Researcher: Which surface does this nanobody cover on prefoldin subunit beta from a Thermoplasmata archaeon?

Target: MALPAKLQNDLRQFQRLQQDLNVLDQQRGQMDLKLRETNHTLEELKALPEDAVIYRSVGNLLVKSKGRSEVEGILTEEKETLEVRVKALERQVNHLKERYETMQQELSRALQAAGVMESPEGGLSPSG

Starting nanobody: QVQLQESGGGLVQAGESLRLSCAASGGTSSIRSMGWFRQAPGKEREFVASIIIILGLIYAMDFVKGRFTISRDNSKNTLYLQMNSLKPEDTAVYYCAASRGPILGITPEKYLYWGQGTQVTVSS

Computed backbone of the complex, before any changes:
């Protein structure tokens, strides 16, 4: 059954939007996990002696730190960067989610009006 | 479930080297940190060194400074302990341990998974 050209274009955009949302949300999740591990590691560092010998893996090298305070400083900077990036990703994911939900409703109505889909059996869902 | 298997222990003379391996299997994606402990007869388990896998942070006790090096092969989920300039006081059963969290602490109770141990004996 051939759909109107506008509707075919809208369905194609909807599928693209779903793909973009999934990719972006995966990126947000990976970055959020790193942020949580960075926070937990900062707490673990507080329990170590001030003179704790800590090494950092930098590429293929193992670098001895000057002390606990140096590692705390490095991780604090990384935490701050991750916080900004996670918040930015969250806003982008929420924006795409809103577009996805709006387009889903519009497509459902357009498909019903064209006699292609009987609601609610064939409704489009963003899966979550 | 996560399983840890140590190998590479044995009898050596003072001044010699050994490399211990700990192979991890069974759901290893849940492991966030690994470490080595040792236990001499009649003593409590003693922390040697640990690594937070993703962040690449390593903590090691001062009494092994310069002599022991901890490392990990991520592709094989294998933790290593290179032990150089061994002394009779290094004689112990060496245990591999792992946790689901980023643990750098010396407290054995924070580690969820343990191997069965490998004996290292250093003769004078």
């Amino acid at each position: 059954m051939a759909l109107p050209a506008k509707l075919q274009n809208d369905l194609r955009q909807f599928q693209r939007l779903q793909q973009d949302l999934n990719v972006l949300d995966q990126q947000r999740g990976q970055m959020d996990l790193k942020l949580r591990e960075t926070n937990h590691t900062l707490e673990e560092l507080k329990a170590l002696p001030e003179d704790a010998v800590i090494y950092r893996s930098v590429g293929n090298l193992l670098v001895k730190s000057k002390g606990r305070s140096e590692v705390e400083g490095i991780l604090t900077e990384e935490k701050e960067t991750l916080e900004v990036r996670v918040k930015a990703l969250e806003r982008q994911v929420n924006h795409l989610k809103e577009r996805y939900e709006t387009m889903q409703q519009e497509l459902s109505r357009a498909l019903q009006a064209a006699g292609v889909m009987e609601s609610p059996e064939g409704g489009l869902s963003p899966s979550g | 479930q996560v399983q840890l298997q140590e190998s590479g222990g044995g009898l050596v003379q003072a001044g010699e080297s050994l490399r211990l391996s700990c192979a991890a299997s069974g759901g290893t994606s849940s492991i966030r940190s690994m470490g080595w402990f040792r236990q001499a007869p009649g003593k409590e388990r003693e922390f040697v060194a640990s690594i937070i896998i993703i962040l690449g942070l390593i903590y090691a006790m001062d009494f092994v400074k310069g002599r022991f090096t901890i490392s990990r092969d991520n592709s094989k989920n294998t933790l290593y302990l290179q032990m150089n300039s061994l002394k009779p006081e290094d004689t112990a059963v060496y245990y591999c341990a792992a946790s689901r969290g980023p643990i750098l602490g010396i407290t054995p109770e924070k580690y969820l998974y343990w191997g069965q141990g490998t004996q290292v004996t250093v003769s004078s």

Modeller: It covers a patch where helices meet strands, mixing hydrophobic and charged side chains. The structures and outcomes here are all predictions, with no measured affinities behind them. Numbering runs sequentially along each chain, without an antibody scheme.

Researcher: Consider the binder change I54->L in CDR2. Does it raise, lower or preserve predicted binding?

Modeller: Raises it. The isoleucine only grazes target E37, whereas leucine rests against target L33, K34 and E37. Branching farther from the backbone may let it fit this helix more comfortably. This becomes the working design, the basis for further changes.

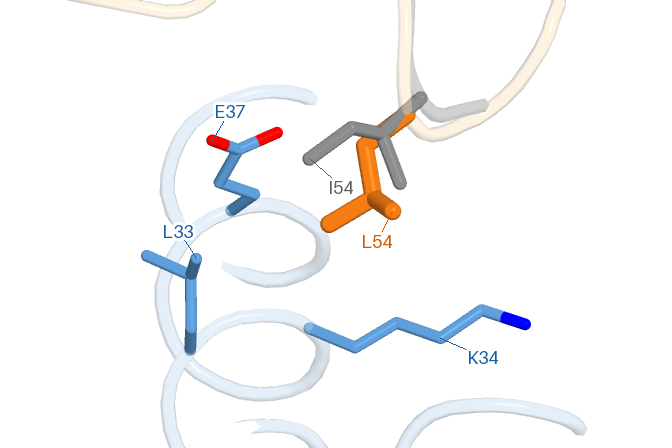
I54->L beside target L33, K34 and E37, with the old side chain gray, the new one orange and target residues blue. Here and below, any dashes link polar atoms that lie close in one sampled model; the discussion ignores those that don't recur across predictions.

Researcher: Is L57->Y, also in CDR2, expected to bind worse?

Modeller: No, about equally. Tyrosine keeps leucine's contacts with target R56 and V71 and adds L75, but binder I58 loses target L62. The gain and loss may cancel. The working design keeps L57.

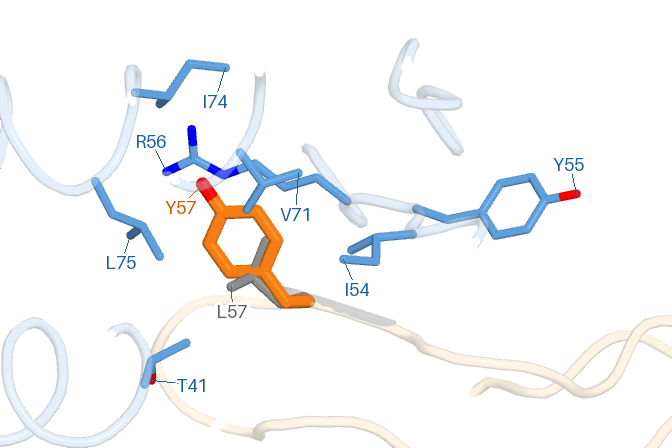
L57->Y with target residues including R56, V71 and L75.

Researcher: Is R32->Y + L55->K + P102->S + G105->K, spanning all three CDRs, a predicted improvement?

Modeller: No, a large step backward. In the working design, R32 forms a salt bridge with target E37, L55 touches target K34 and T41, P102 meets target H40, and the G105 backbone hydrogen-bonds to target E44. The variant cannot be placed reliably, so its contacts are unknown, and no single change can be blamed.

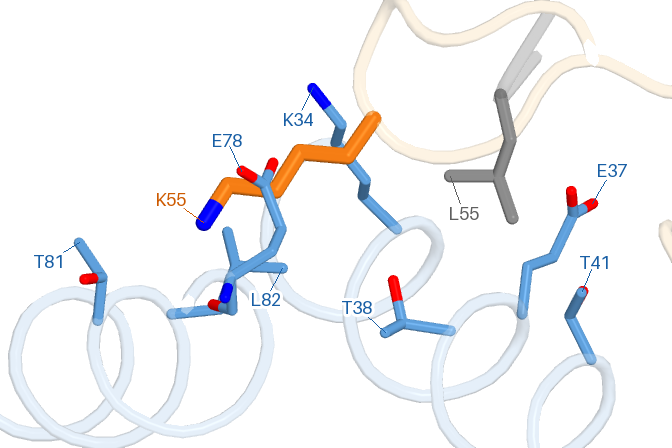
L55->K, laid onto the earlier design's pose, near target K34, T38, T41 and E78.

Researcher: What is the predicted effect of L54->P?

Modeller: Negative. Proline gives up leucine's packing against target L33, K34 and E37, and neighbouring binder L55 loses target K34, although binder Y59 gains target I54. Proline's short ring probably cannot reach the helix and may constrain the loop. Leucine stays.

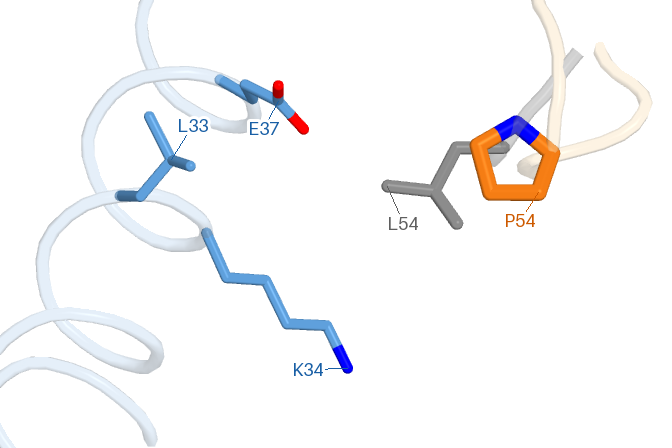
L54->P beside target L33, K34 and E37.

Researcher: Take L55->Y in CDR2. Does modelled binding rise, fall or hold?

Modeller: It rises. Leucine lies against target K34 and T41; tyrosine instead hydrogen-bonds to target T38 and packs against T38, L75 and E78. A ring with a polar tip plausibly suits this partly hydrophobic, partly polar spot. Binder L57 also gains target I54 and binder P102 gains target T41, while binder I58 loses target L62. The change joins the working design.

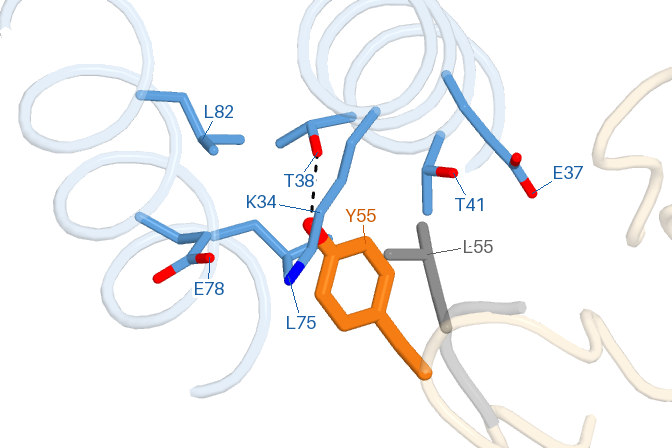
L55->Y among target K34, T38, T41, L75 and E78.

Researcher: Is R100->T in CDR3 predicted to weaken binding?

Modeller: No, it comes out about the same. Neither side chain holds a lasting contact with the target, so this charge seems to matter little. R100 stays.

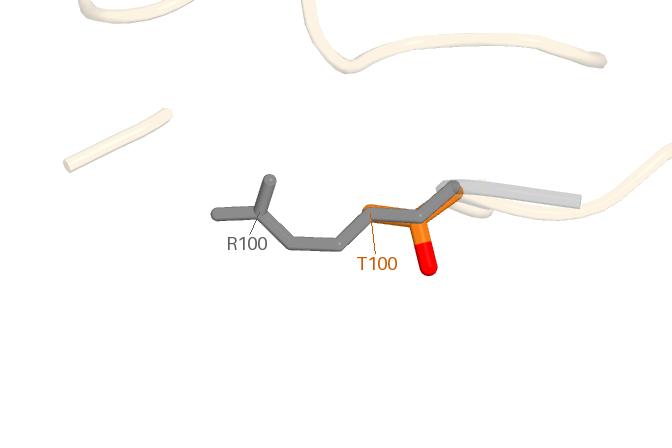
R100->T, with no target residue close enough to draw.

Researcher: Is P108->E, further along CDR3, expected to improve on the working design?

Modeller: No, they are roughly equal. Proline has no stable target partner here, and glutamate's negative charge finds none either. The working design is unchanged.

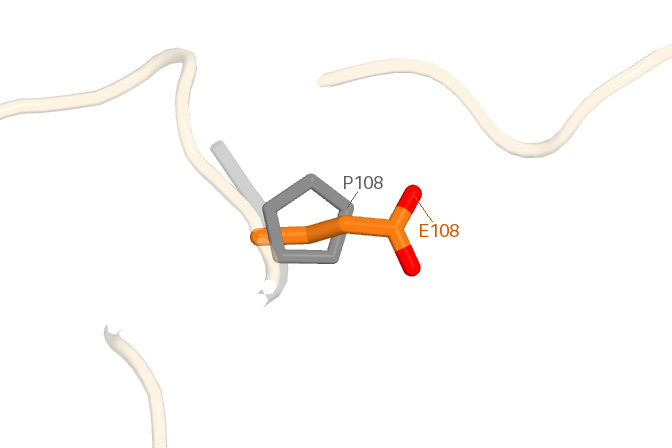
P108->E, with no target residue within drawing distance.

Researcher: What is the computed effect of G101->L in CDR3?

Modeller: Neutral. Glycine makes no consistent contact, while leucine leans on target H40, and the binder's P102 backbone gains a hydrogen bond to that histidine. The contacts do not explain why these additions bring no benefit. G101 remains.

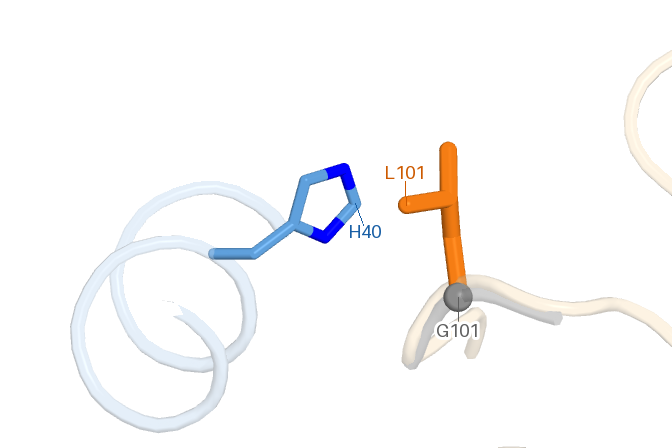
G101->L beside target H40.

Researcher: Consider G56->Q in CDR2. Does it raise, lower or preserve predicted binding?

Modeller: Preserves it. Both residues hydrogen-bond to target S57 backbone to backbone, which needs no particular side chain and may explain the tolerance. Glutamine also rests against S57, to no clear advantage, so glycine stays.

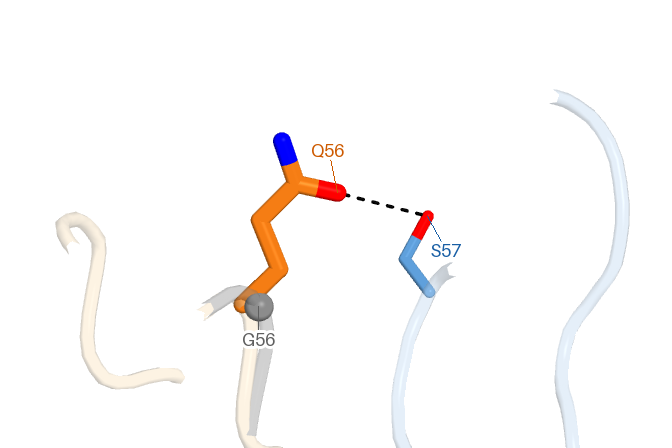
G56->Q beside target S57.

Researcher: Is the Y55->K variant expected to bind worse?

Modeller: Yes, worse. Lysine keeps the hydrogen bond to target T38 and the packing against T38 and L75, and trades packing against E78 for a salt bridge. Meanwhile, binder L54 loses target K34 and E37, and binder R32 no longer packs against E37. A flexible chain may support its neighbours less well than a ring. Tyrosine stays.

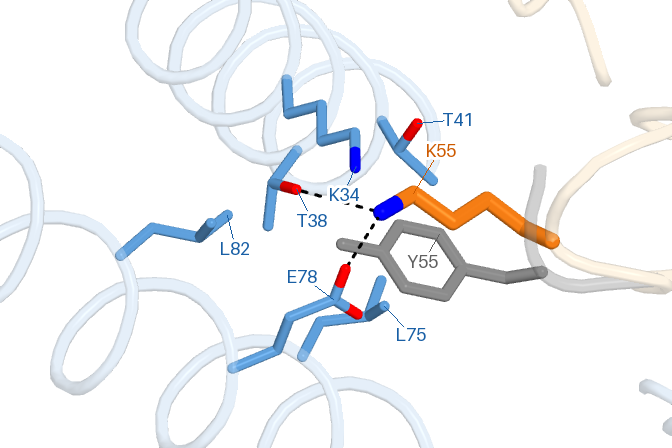
Y55->K with target residues including T38, L75 and E78.

Researcher: Is L54->I + Y55->L + P102->H + K110->E predicted to beat the working design?

Modeller: No, it falls far behind. This trial undoes both CDR2 gains, replaces a CDR3 proline nestled against target E37, H40 and T41, and reverses the charge that pairs with target E44. Repulsion there is plausible, but no trustworthy binding arrangement emerges, and the effects cannot be separated.

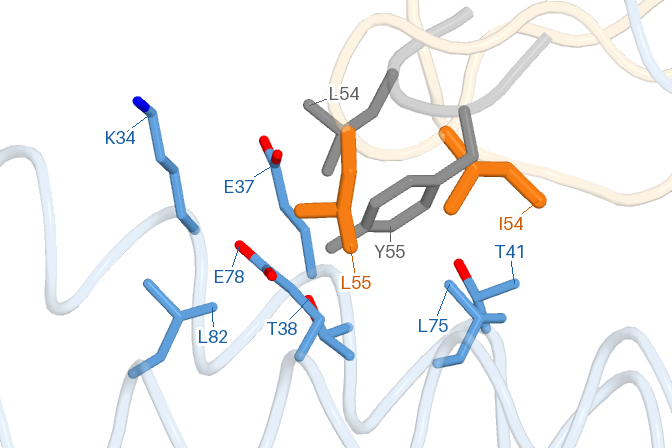
Y55->L + L54->I near target K34, E37, T38 and L75.

Researcher: What does R32->K + L57->D + Y59->L + K110->T do to predicted binding?

Modeller: Negative, and strongly so. Binder R32 and K110 form salt bridges with target E37 and E44. In CDR2, L57 covers target I54 and V71, and Y59 covers target L48 and A52. The variant has no dependable placement. Burying aspartate against hydrophobic residues could be costly, though this trial does not isolate that.

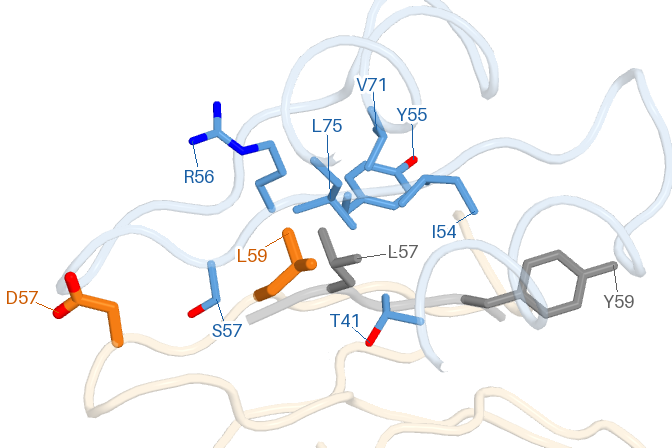
L57->D + Y59->L, laid onto the earlier design's pose, near target I54, R56 and V71.

Researcher: Take Y55->H. Does modelled binding rise, fall or hold?

Modeller: It holds. Like tyrosine, histidine hydrogen-bonds to target T38 and touches T38 and L75. It loses target E78 but adds packing and a hydrogen bond at T41. That suggests another polar ring can serve, though the working design keeps tyrosine.

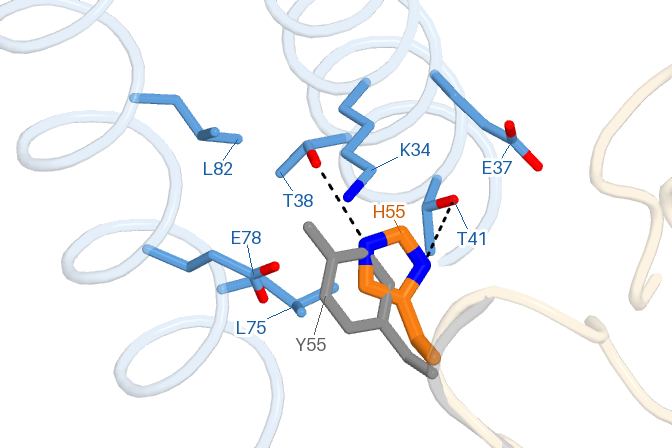
Y55->H among target T38, T41, L75 and E78.

Researcher: Is I52->T + L54->I + Y55->L + K110->E predicted to bind worse?

Modeller: Yes, worse. CDR2 position 52 loses target T41, and the salt bridge to target E44 disappears. Leucine at 55 returns to target K34 and T41, giving up tyrosine's hydrogen bond. Isoleucine at 54 does reach target L33, K34 and E37 here, and binder I58 and L104 gain target L62 and L45 respectively. The losses apparently outweigh the gains, and the combination is dropped.

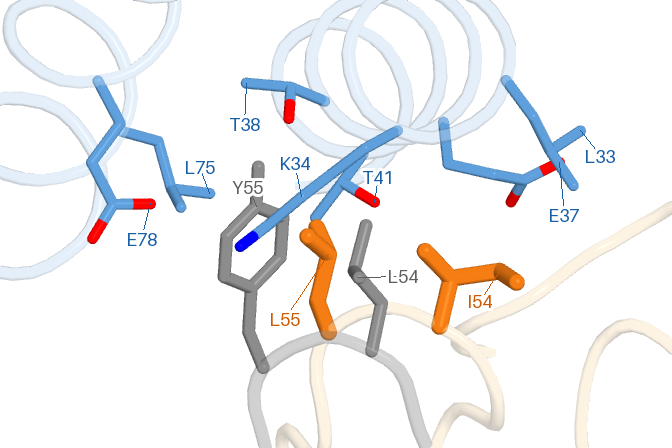
Y55->L + L54->I near target L33, K34, E37 and T41.

Researcher: Is I52->T + I103->T + I106->P + P108->E an expected improvement?

Modeller: Yes, an improvement, and all four changes carry forward. Binder position 52 again loses target T41. In CDR3, position 103 only brushes target E44 before and after, while 106 and 108 remain without lasting contacts. Binder L104 gains target L45, perhaps through a shift in loop shape, but the contacts explain little and no single change earns the credit.

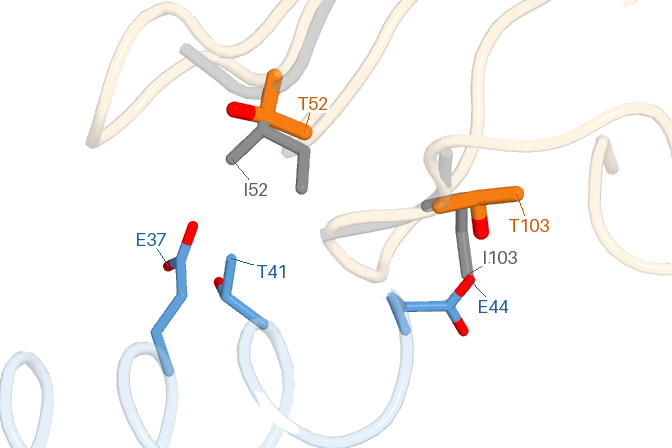
I52->T + I103->T near target E37, T41 and E44.

Researcher: What is the predicted effect of Y55->R?

Modeller: Negative. Arginine retains the hydrogen bond to target T38 and the packing against T38 and L75, and forms a salt bridge with E78 instead of lying against it. Binder L57 loses target L45, and binder Y59 loses target I54. As with lysine, charge pairing seems a poor substitute for the ring, so tyrosine stays.

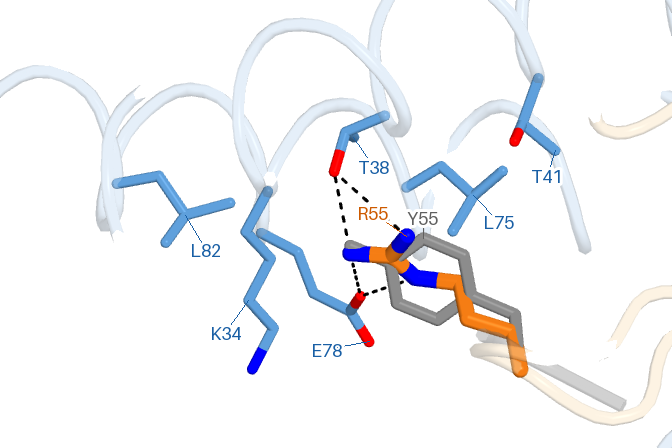
Y55->R with target residues including T38, L75 and E78.

Researcher: Which design comes out best overall?

Modeller: The one carrying I52->T + I54->L + L55->Y + I103->T + I106->P + P108->E, which is predicted to bind far better than the start.

Its sequence: QVQLQESGGGLVQAGESLRLSCAASGGTSSIRSMGWFRQAPGKEREFVASITILYGLIYAMDFVKGRFTISRDNSKNTLYLQMNSLKPEDTAVYYCAASRGPTLGPTEEKYLYWGQGTQVTVSS

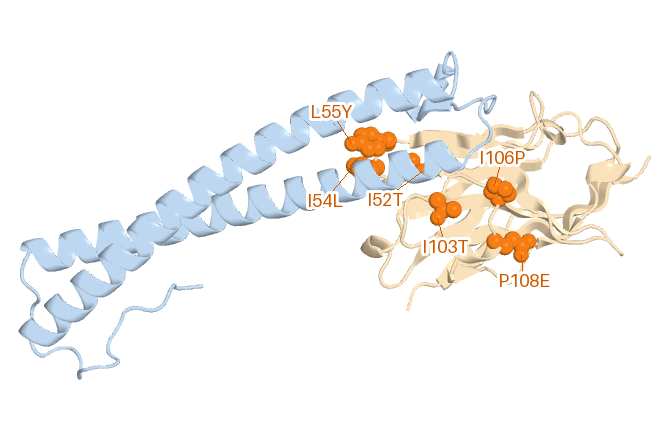
The whole final complex, target pale blue and binder pale orange, with side chains that differ from the start as orange spheres.

Researcher: What does this target want from a binder?

Modeller: The predictions favor a closely packed CDR2, with leucine at 54 against target K34 and E37, and a hydrogen-bonding ring, tyrosine or histidine, at 55 against target T38 and L75. Hydrophobic binder residues at 57 and 59 cover target L45, L48, A52, I54 and V71, while the backbones of binder G56 and I58 pair with target S57 and Y55.

Along the helix, binder R32 and K110 supply positive charges for target E37 and E44, P102 sits against target H40, and L104 covers target L45 and L48. None of those four binder residues is changed alone, so their individual worth is less certain.

The predictions argue against proline at binder position 54, lysine or arginine at 55, and replacing several interface contacts at once. They also show no reward for simply adding contacts at 56 or 101.